The antibody Fv covered a mixed surface of strands, loops and a short helix on an Ssb-like OB-fold single-stranded DNA binding protein from TACK group archaea. Exposed methionines and a tyrosine lay there among charged side chains and accessible backbone groups.

Target sequence: MSDIKEGDNEINIEAEVVEKSYAREVRSKYGRVLMVADATLKDETGKITMTLWNEQVKQVMVGDKVKIENGYAKSFRNILQLSTGKYGKLTVI

Starting design: VH: QITLKESGPTLVKPTQTLTLTCTFSGFSLSAPGIRMSWIRQPPGKALEWLASINSNDAKRYNPSLKSRLTVTKDTSKNQVVLTMTNMDPVDTATYYCARLTMSVFDYWGQGTLVTVSS VL: DIQMTQSPSSLSTSVGDRVTITCRASQDILFLLAWYQQKPGKAPKLLIYDASKLQSGVASRFSGSGSGTDFTFTISSLQPEDVATYFCQQKLSNSPTFGQGTKLEIK

Predicted structure:
Amino acid sequence: MSDIKEGDNEINIEAEVVEKSYAREVRSKYGRVLMVADATLKDETGKITMTLWNEQVKQVMVGDKVKIENGYAKSFRNILQLSTGKYGKLTVI
Amino acid sequence: QITLKESGPTLVKPTQTLTLTCTFSGFSLSAPGIRMSWIRQPPGKALEWLASINSNDAKRYNPSLKSRLTVTKDTSKNQVVLTMTNMDPVDTATYYCARLTMSVFDYWGQGTLVTVSS
Amino acid sequence: DIQMTQSPSSLSTSVGDRVTITCRASQDILFLLAWYQQKPGKAPKLLIYDASKLQSGVASRFSGSGSGTDFTFTISSLQPEDVATYFCQQKLSNSPTFGQGTKLEIK
Repeated sequence: MSDIKEGDNEINIEAEVVEKSYAREVRSKYGRVLMVADATLKDETGKITMTLWNEQVKQVMVGDKVKIENGYAKSFRNILQLSTGKYGKLTVI
Repeated sequence: QITLKESGPTLVKPTQTLTLTCTFSGFSLSAPGIRMSWIRQPPGKALEWLASINSNDAKRYNPSLKSRLTVTKDTSKNQVVLTMTNMDPVDTATYYCARLTMSVFDYWGQGTLVTVSS
Repeated sequence: DIQMTQSPSSLSTSVGDRVTITCRASQDILFLLAWYQQKPGKAPKLLIYDASKLQSGVASRFSGSGSGTDFTFTISSLQPEDVATYFCQQKLSNSPTFGQGTKLEIK
């Protein structure tokens, strides 16, 4: 986890969810209403913020162990954030 | 066919520890995204979530009660166990086991009434 | 904690009547609300999730609406088998909370 940098892709990690924000609505560029929340993931090397979208928001709870496959990292307002995007997968293990 | 069944004492004295077992079938706790939960309802009052546990031993507790609650599991027996310490007459309630999936409780046991009385 | 306030606490109507039950959240929960039915002596059953989405196998006379803080559960035409207690649940927070329930009876 601590080796993840802005612009990285094909990220595969397992981590514990230690914090999760309440869900909120945002509008996509195409006008669709999306559900989003921020989670803090922790492993033995550190923490990273992850953006949860739509069904992921309902699936993930604080205390869960999650597996991220083919994730990517991008910074928003100087905070490095992990996301699955279209091609990545989040699994609660 | 998914079933959940609560078992344990129906009468407990004040200060004693309550231990309830939920035995379930028709699914595995090791399946992704499955959580087992305990929920209670005092007579005439709202349902109150108590605790949840998943196959990775991730445990969640109602913050107002967490000092009194312990949830454990035995995945090989399809069982989840709730322990609640220092029982009081206000803890008299029907106790339910329920499956939590996608933040909703999609399957419930029929519940067991636990009375706390001298 | 997010408090869920349900009304009415009990309701008695006739077969074929339209039934309306409301649920109010103490804060904005978007559409993250579920409705449950519990018939006497039976396990609770999930009817509606995400405020308005019908669970598979649930009769179309049941519906839900609302967002934000105010939510409505409707039975379009009451049937005898609908005698039950109905309750809502918020799904926004990591600590789910429930309404106190509405006991529905037939006159």

The structures were computed rather than measured, so every effect on binding is a prediction. Numbering runs sequentially along each chain, without an antibody numbering scheme.

At the start, the light chain lay over target Tyr22 to Glu25 and Met35, and formed a salt bridge with target Lys58. The heavy chain covered much of the target stretch from Lys58 to Asp64 and reached Ile93. Each swap was made on the best design so far, called the working design, and compared with it.

## Heavy-chain M102R

With M102R in CDR-H3, predicted binding was reduced. Met102 had rested against the target helix at Lys58 and Gln59. Arginine may have been unwelcome beside the positive lysine, but the design gave no reliable pose in which to check that.

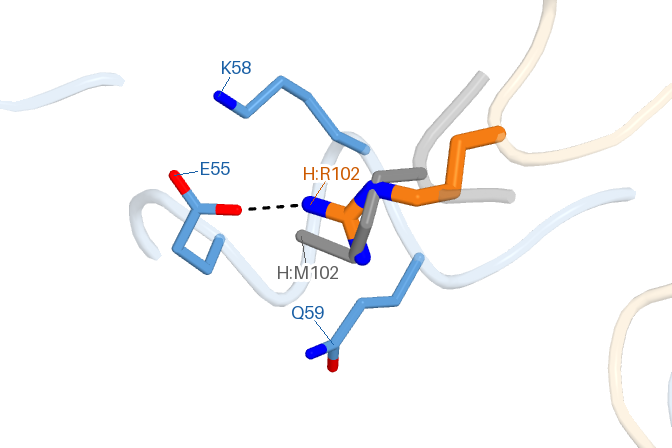
Heavy-chain M102R, with the old side chain in gray, the new one in orange and target Glu55, Lys58 and Gln59 in blue. These views use one predicted model apiece and draw its polar contacts as dashes; a bond that most other predictions lack is treated as absent in the text.

## Light-chain S93R

The predicted effect of S93R in CDR-L3 was strongly negative. The small serine had sat against target Tyr22. A long, charged replacement may be hard to accommodate there, although the modelled complex was too uncertain to show its contacts.

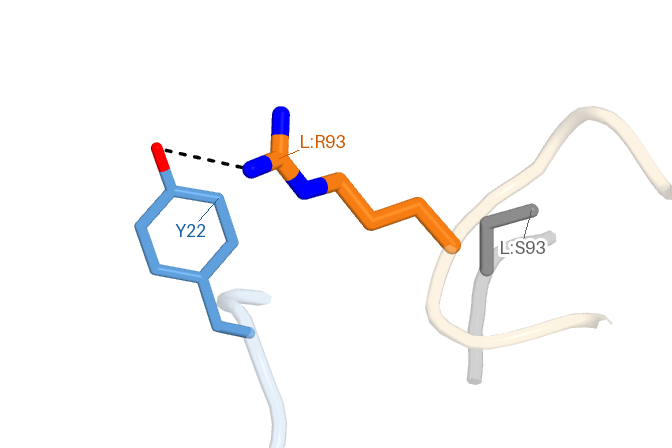
Light-chain S93R beside target Tyr22.

## Heavy-chain N56L

N56L in CDR-H2 was predicted to be very harmful. Asn56 had hydrogen-bonded to the backbone of target Ile93, which a leucine side chain cannot do. Either that loss or leucine's shape may have mattered in this setting, but no dependable pose emerged to tell them apart.

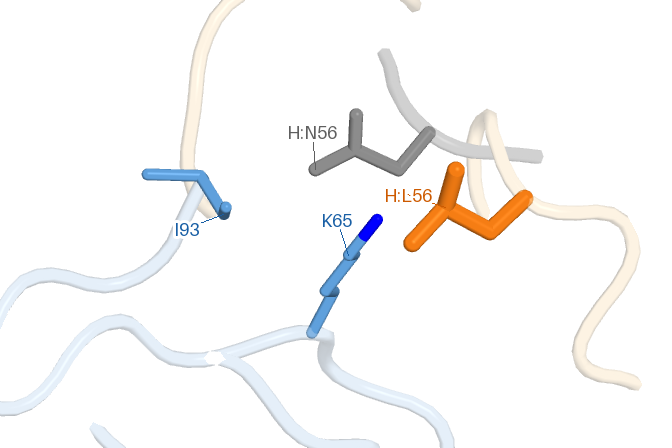
Heavy-chain N56L with target Lys65 and Ile93.

## Heavy-chain S103W

Predicted affinity was much lower with S103W in CDR-H3. Ser103 had only grazed target Lys58, and the tryptophan design could not be placed with confidence. Crowding is a plausible cause, since a residue with little contact does not necessarily have room around it.

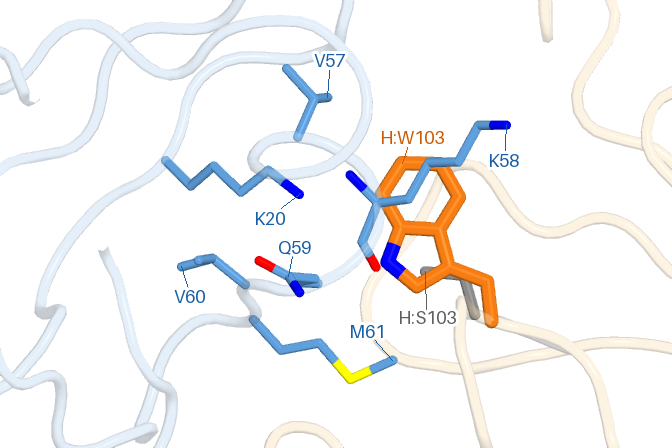
Heavy-chain S103W with target Lys20 and Val57 to Met61.

## Light-chain F31I

F31I in CDR-L1 improved predicted binding and became the first swap carried into the working design. Phe31 had leaned on target Met35, whereas isoleucine only brushed it. The contacts do not explain the gain, though a smaller hydrophobic side chain might sit more comfortably in the loop.

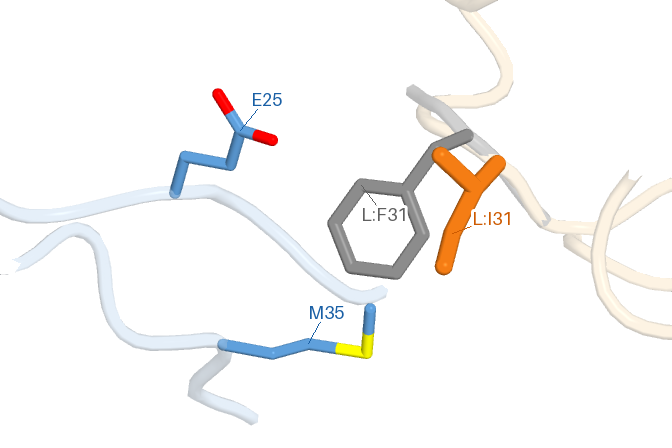
Light-chain F31I near target Glu25 and Met35.

## Light-chain L92N

The modelled interface improved with L92N in CDR-L3, and this swap was kept too. Like leucine, asparagine lay against target Tyr22 and Ala23, but it also hydrogen-bonded to the Ala23 backbone. The two side chains are similar in size, so the amide probably helped by satisfying a polar group without sacrificing the fit.

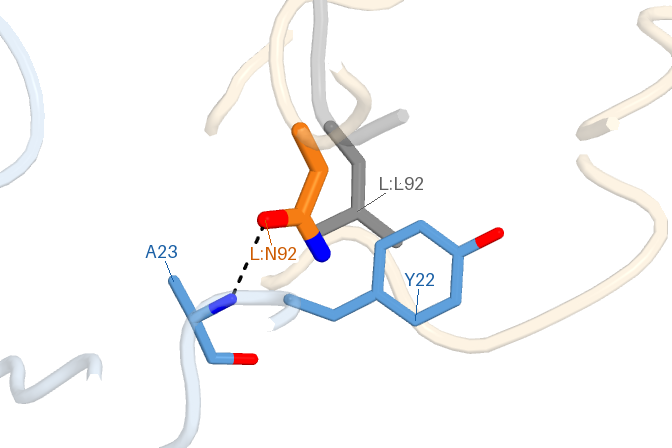
Light-chain L92N with target Tyr22 and Ala23.

## Light-chain L30E

L30E in CDR-L1 sharply reduced predicted binding. Leu30 had spanned target Ala23, Arg24, Glu25 and Met35. With glutamate, the Fv adopted a different pose in which residue 30 merely skimmed target Tyr22. The original site likely favored a nonpolar side chain, and target Glu25 could have repelled a carboxylate despite the neighboring arginine.

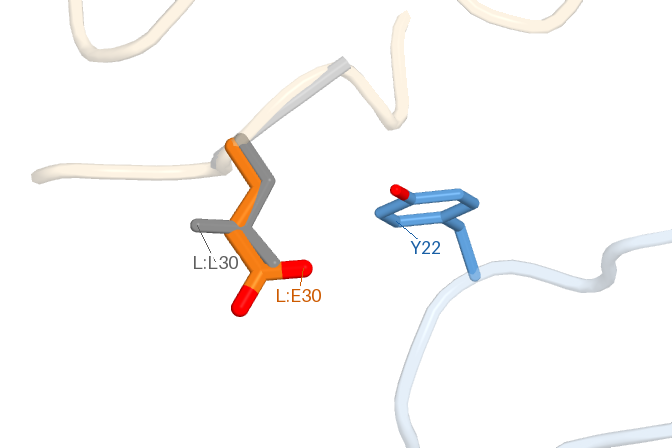
Light-chain L30E near target Tyr22, with the old binder laid onto the new pose.

## Light-chain N92F

N92F had a negative predicted effect. Phenylalanine still touched target Tyr22 and Ala23, but the backbone hydrogen bond was gone. Light-chain Ile2 also lost contact with target Tyr22, as did light-chain Asn94 with target Val62. Together with the leucine result, this suggested that hydrophobic bulk could not substitute for the bond.

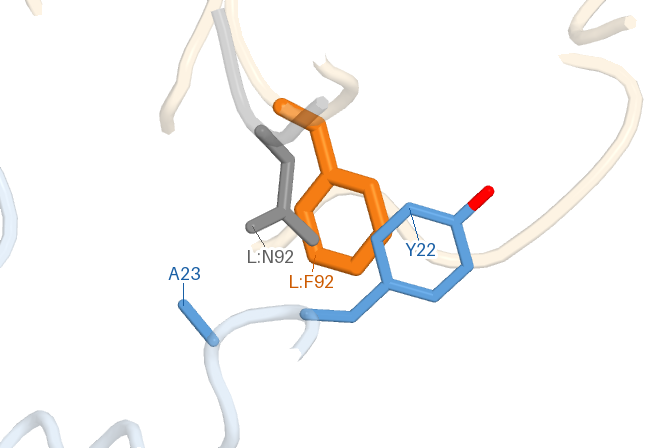
Light-chain N92F beside target Tyr22 and Ala23.

## Light-chain N92K

With N92K, predicted affinity was far lower, so Asn92 stayed. No trustworthy pose was available for comparison. Lysine can donate hydrogen bonds, but its length and charge probably suited the short reach to the target Ala23 backbone poorly.

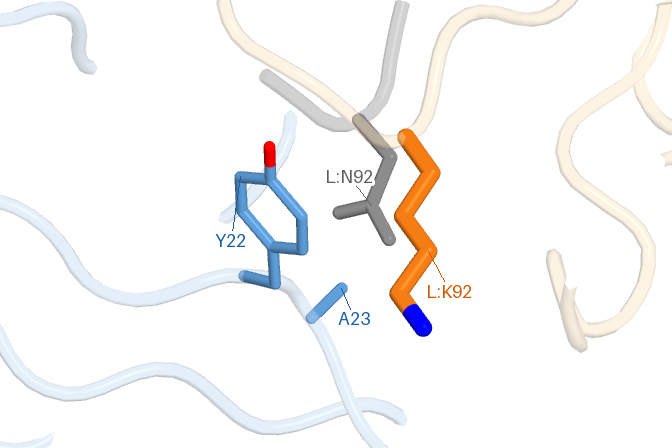
Light-chain N92K with target Tyr22 and Ala23.

## Heavy-chain R60S

R60S in CDR-H2 left predicted binding essentially unchanged and was not adopted. Arg60 had pressed against target Val62, while serine scarcely reached Met61 and Val62. Elsewhere, heavy-chain Asn54 and Asn56 gained contacts with target Ile93, and heavy-chain Ala58 left target Gly63. Such shifts may have balanced out.

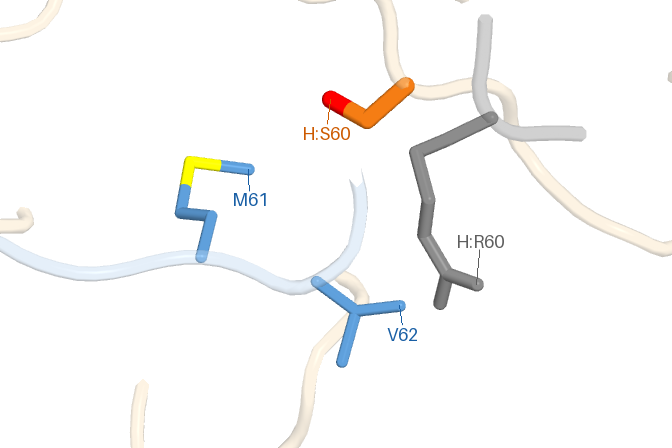
Heavy-chain R60S near target Met61 and Val62.

## Heavy-chain L100E

L100E in CDR-H3 was predicted to be harmless but offered no clear gain, so leucine remained. Leu100 had touched target Met61, whereas glutamate found no consistent partner on the target. Heavy-chain Arg60 picked up a contact with that methionine, perhaps compensating.

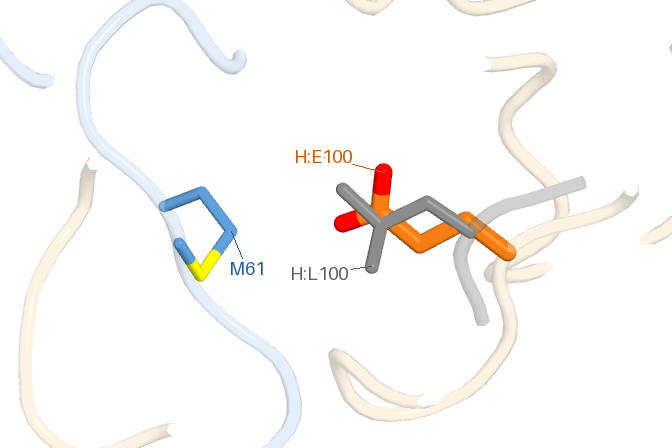
Heavy-chain L100E with target Met61.

## Light-chain L30M

The predicted effect of L30M was neutral, and the working design kept Leu30. Methionine preserved the contacts with target Arg24, Glu25 and Met35, losing only Ala23. Set beside the glutamate result, this suggested that nonpolar character mattered more here than exact shape.

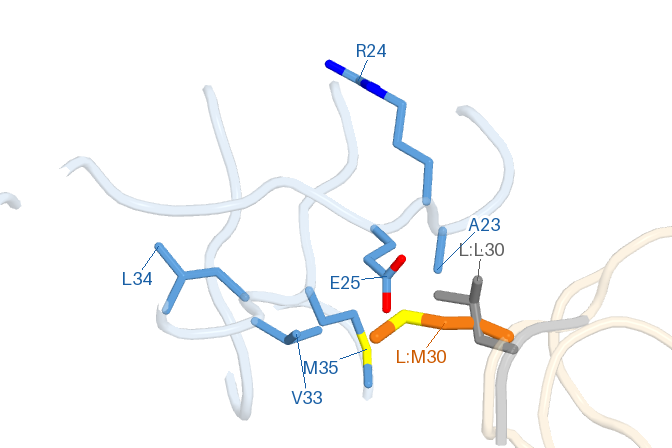
Light-chain L30M with target Ala23 to Glu25 and Val33 to Met35.

## Light-chain S93R alongside Ile31 and Asn92

Repeated on the updated working design, S93R reduced predicted binding and was dropped. Arginine lay against target Tyr22 as serine had. Heavy-chain Met102 also gained a contact with target Glu55, and light-chain Lys91 with target Met61. These contacts do not account for the loss, but arginine trailed serine in both backgrounds.

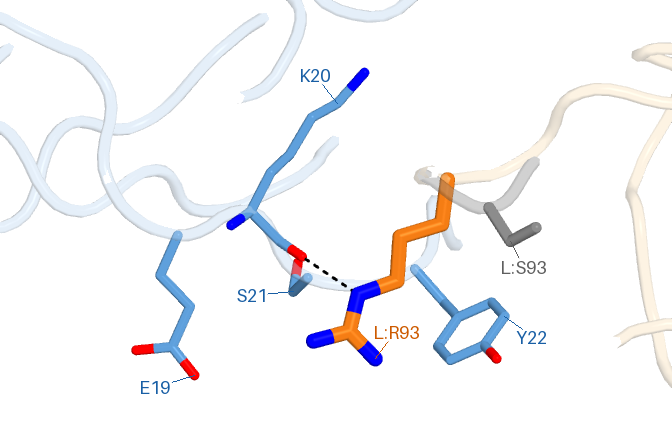
Light-chain S93R with target Glu19 to Tyr22.

## Heavy-chain R35H

Predicted affinity was much higher with R35H in CDR-H1, which joined the working design. Arg35 had touched target Met61, formed a salt bridge with Asp64 and hydrogen-bonded to the Gln59 backbone. Histidine retained the Met61 contact and hydrogen-bonded to Asp64, while heavy-chain Asn56 gained a bond to the backbone of target Gly63.

Giving up a salt bridge can look costly, but burying a long, charged side chain has costs of its own. The compact ring may have let the neighboring CDR-H2 loop settle better against the target.

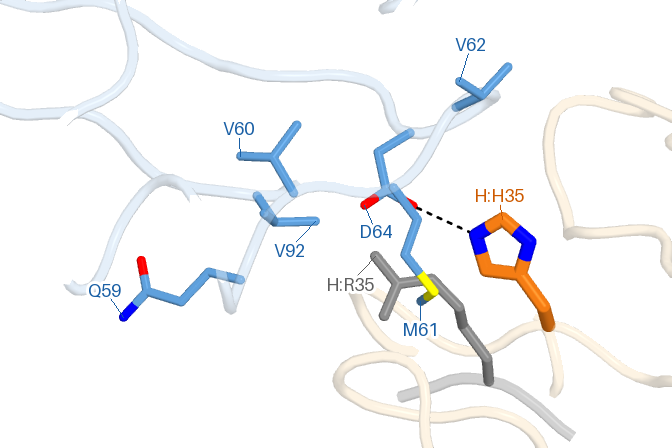
Heavy-chain R35H among target residues including Gln59, Met61 and Asp64.

## Heavy-chain N56I

Predicted binding stayed about the same with N56I, which was not carried forward. The hydrogen bond to the target Gly63 backbone gave way to packing against target Glu16. Heavy-chain His35 now touched target Gly63, and heavy-chain Arg60 bonded to the target Val62 backbone, possibly making up the difference. The earlier leucine swap had been made on a different background, so its poor result cannot be blamed on side-chain shape alone.

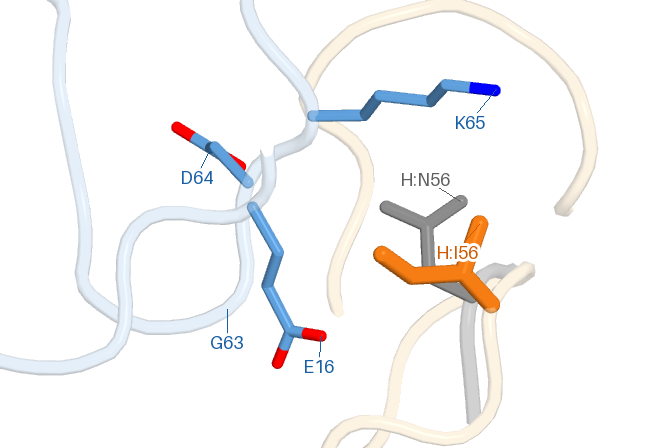
Heavy-chain N56I with target Glu16 and Gly63 to Lys65.

## The resulting design

The best design of the series combined light-chain F31I and L92N with heavy-chain R35H. Its predicted binding was greatly improved over the start, and its interface was modelled with confidence.

Final design: VH: QITLKESGPTLVKPTQTLTLTCTFSGFSLSAPGIHMSWIRQPPGKALEWLASINSNDAKRYNPSLKSRLTVTKDTSKNQVVLTMTNMDPVDTATYYCARLTMSVFDYWGQGTLVTVSS VL: DIQMTQSPSSLSTSVGDRVTITCRASQDILILLAWYQQKPGKAPKLLIYDASKLQSGVASRFSGSGSGTDFTFTISSLQPEDVATYFCQQKNSNSPTFGQGTKLEIK

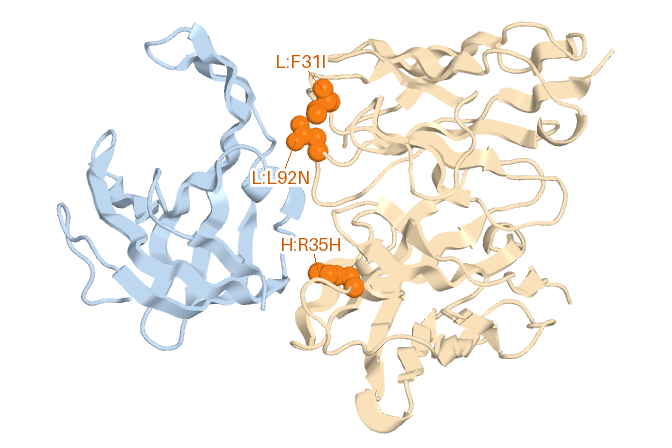
The whole final complex, with the target in pale blue, the binder in pale orange and the side chains that differ from the start as orange spheres.

On the heavy chain, the predictions favored a compact hydrogen-bonding residue at position 35, where histidine met target Met61 and Asp64. Asn54 and Asn56 bonded to the target Gly63 backbone nearby, although isoleucine was tolerated at 56 in that setting. Against the target helix, methionine was preferred to arginine at 102, and small serine to tryptophan at 103. Positions 60 and 100 each accepted a very different side chain.

On the light chain, the predictions favored a short amide at 92 to reach the target Ala23 backbone, with serine at 93 beside target Tyr22. Target Met35 was best covered by aliphatic side chains: leucine or methionine at 30 and isoleucine at 31. Light-chain Leu32 shared that patch and light-chain Asp50 paired with target Lys58, but neither was varied.

The choices to avoid, by these predictions, were glutamate at light-chain 30, phenylalanine or lysine at 92 and arginine at 93, along with arginine at heavy-chain 102, tryptophan at 103 and, at least in the starting background, leucine at 56. Overall, the models favored modestly sized side chains and well-placed hydrogen bonds over added bulk or charge.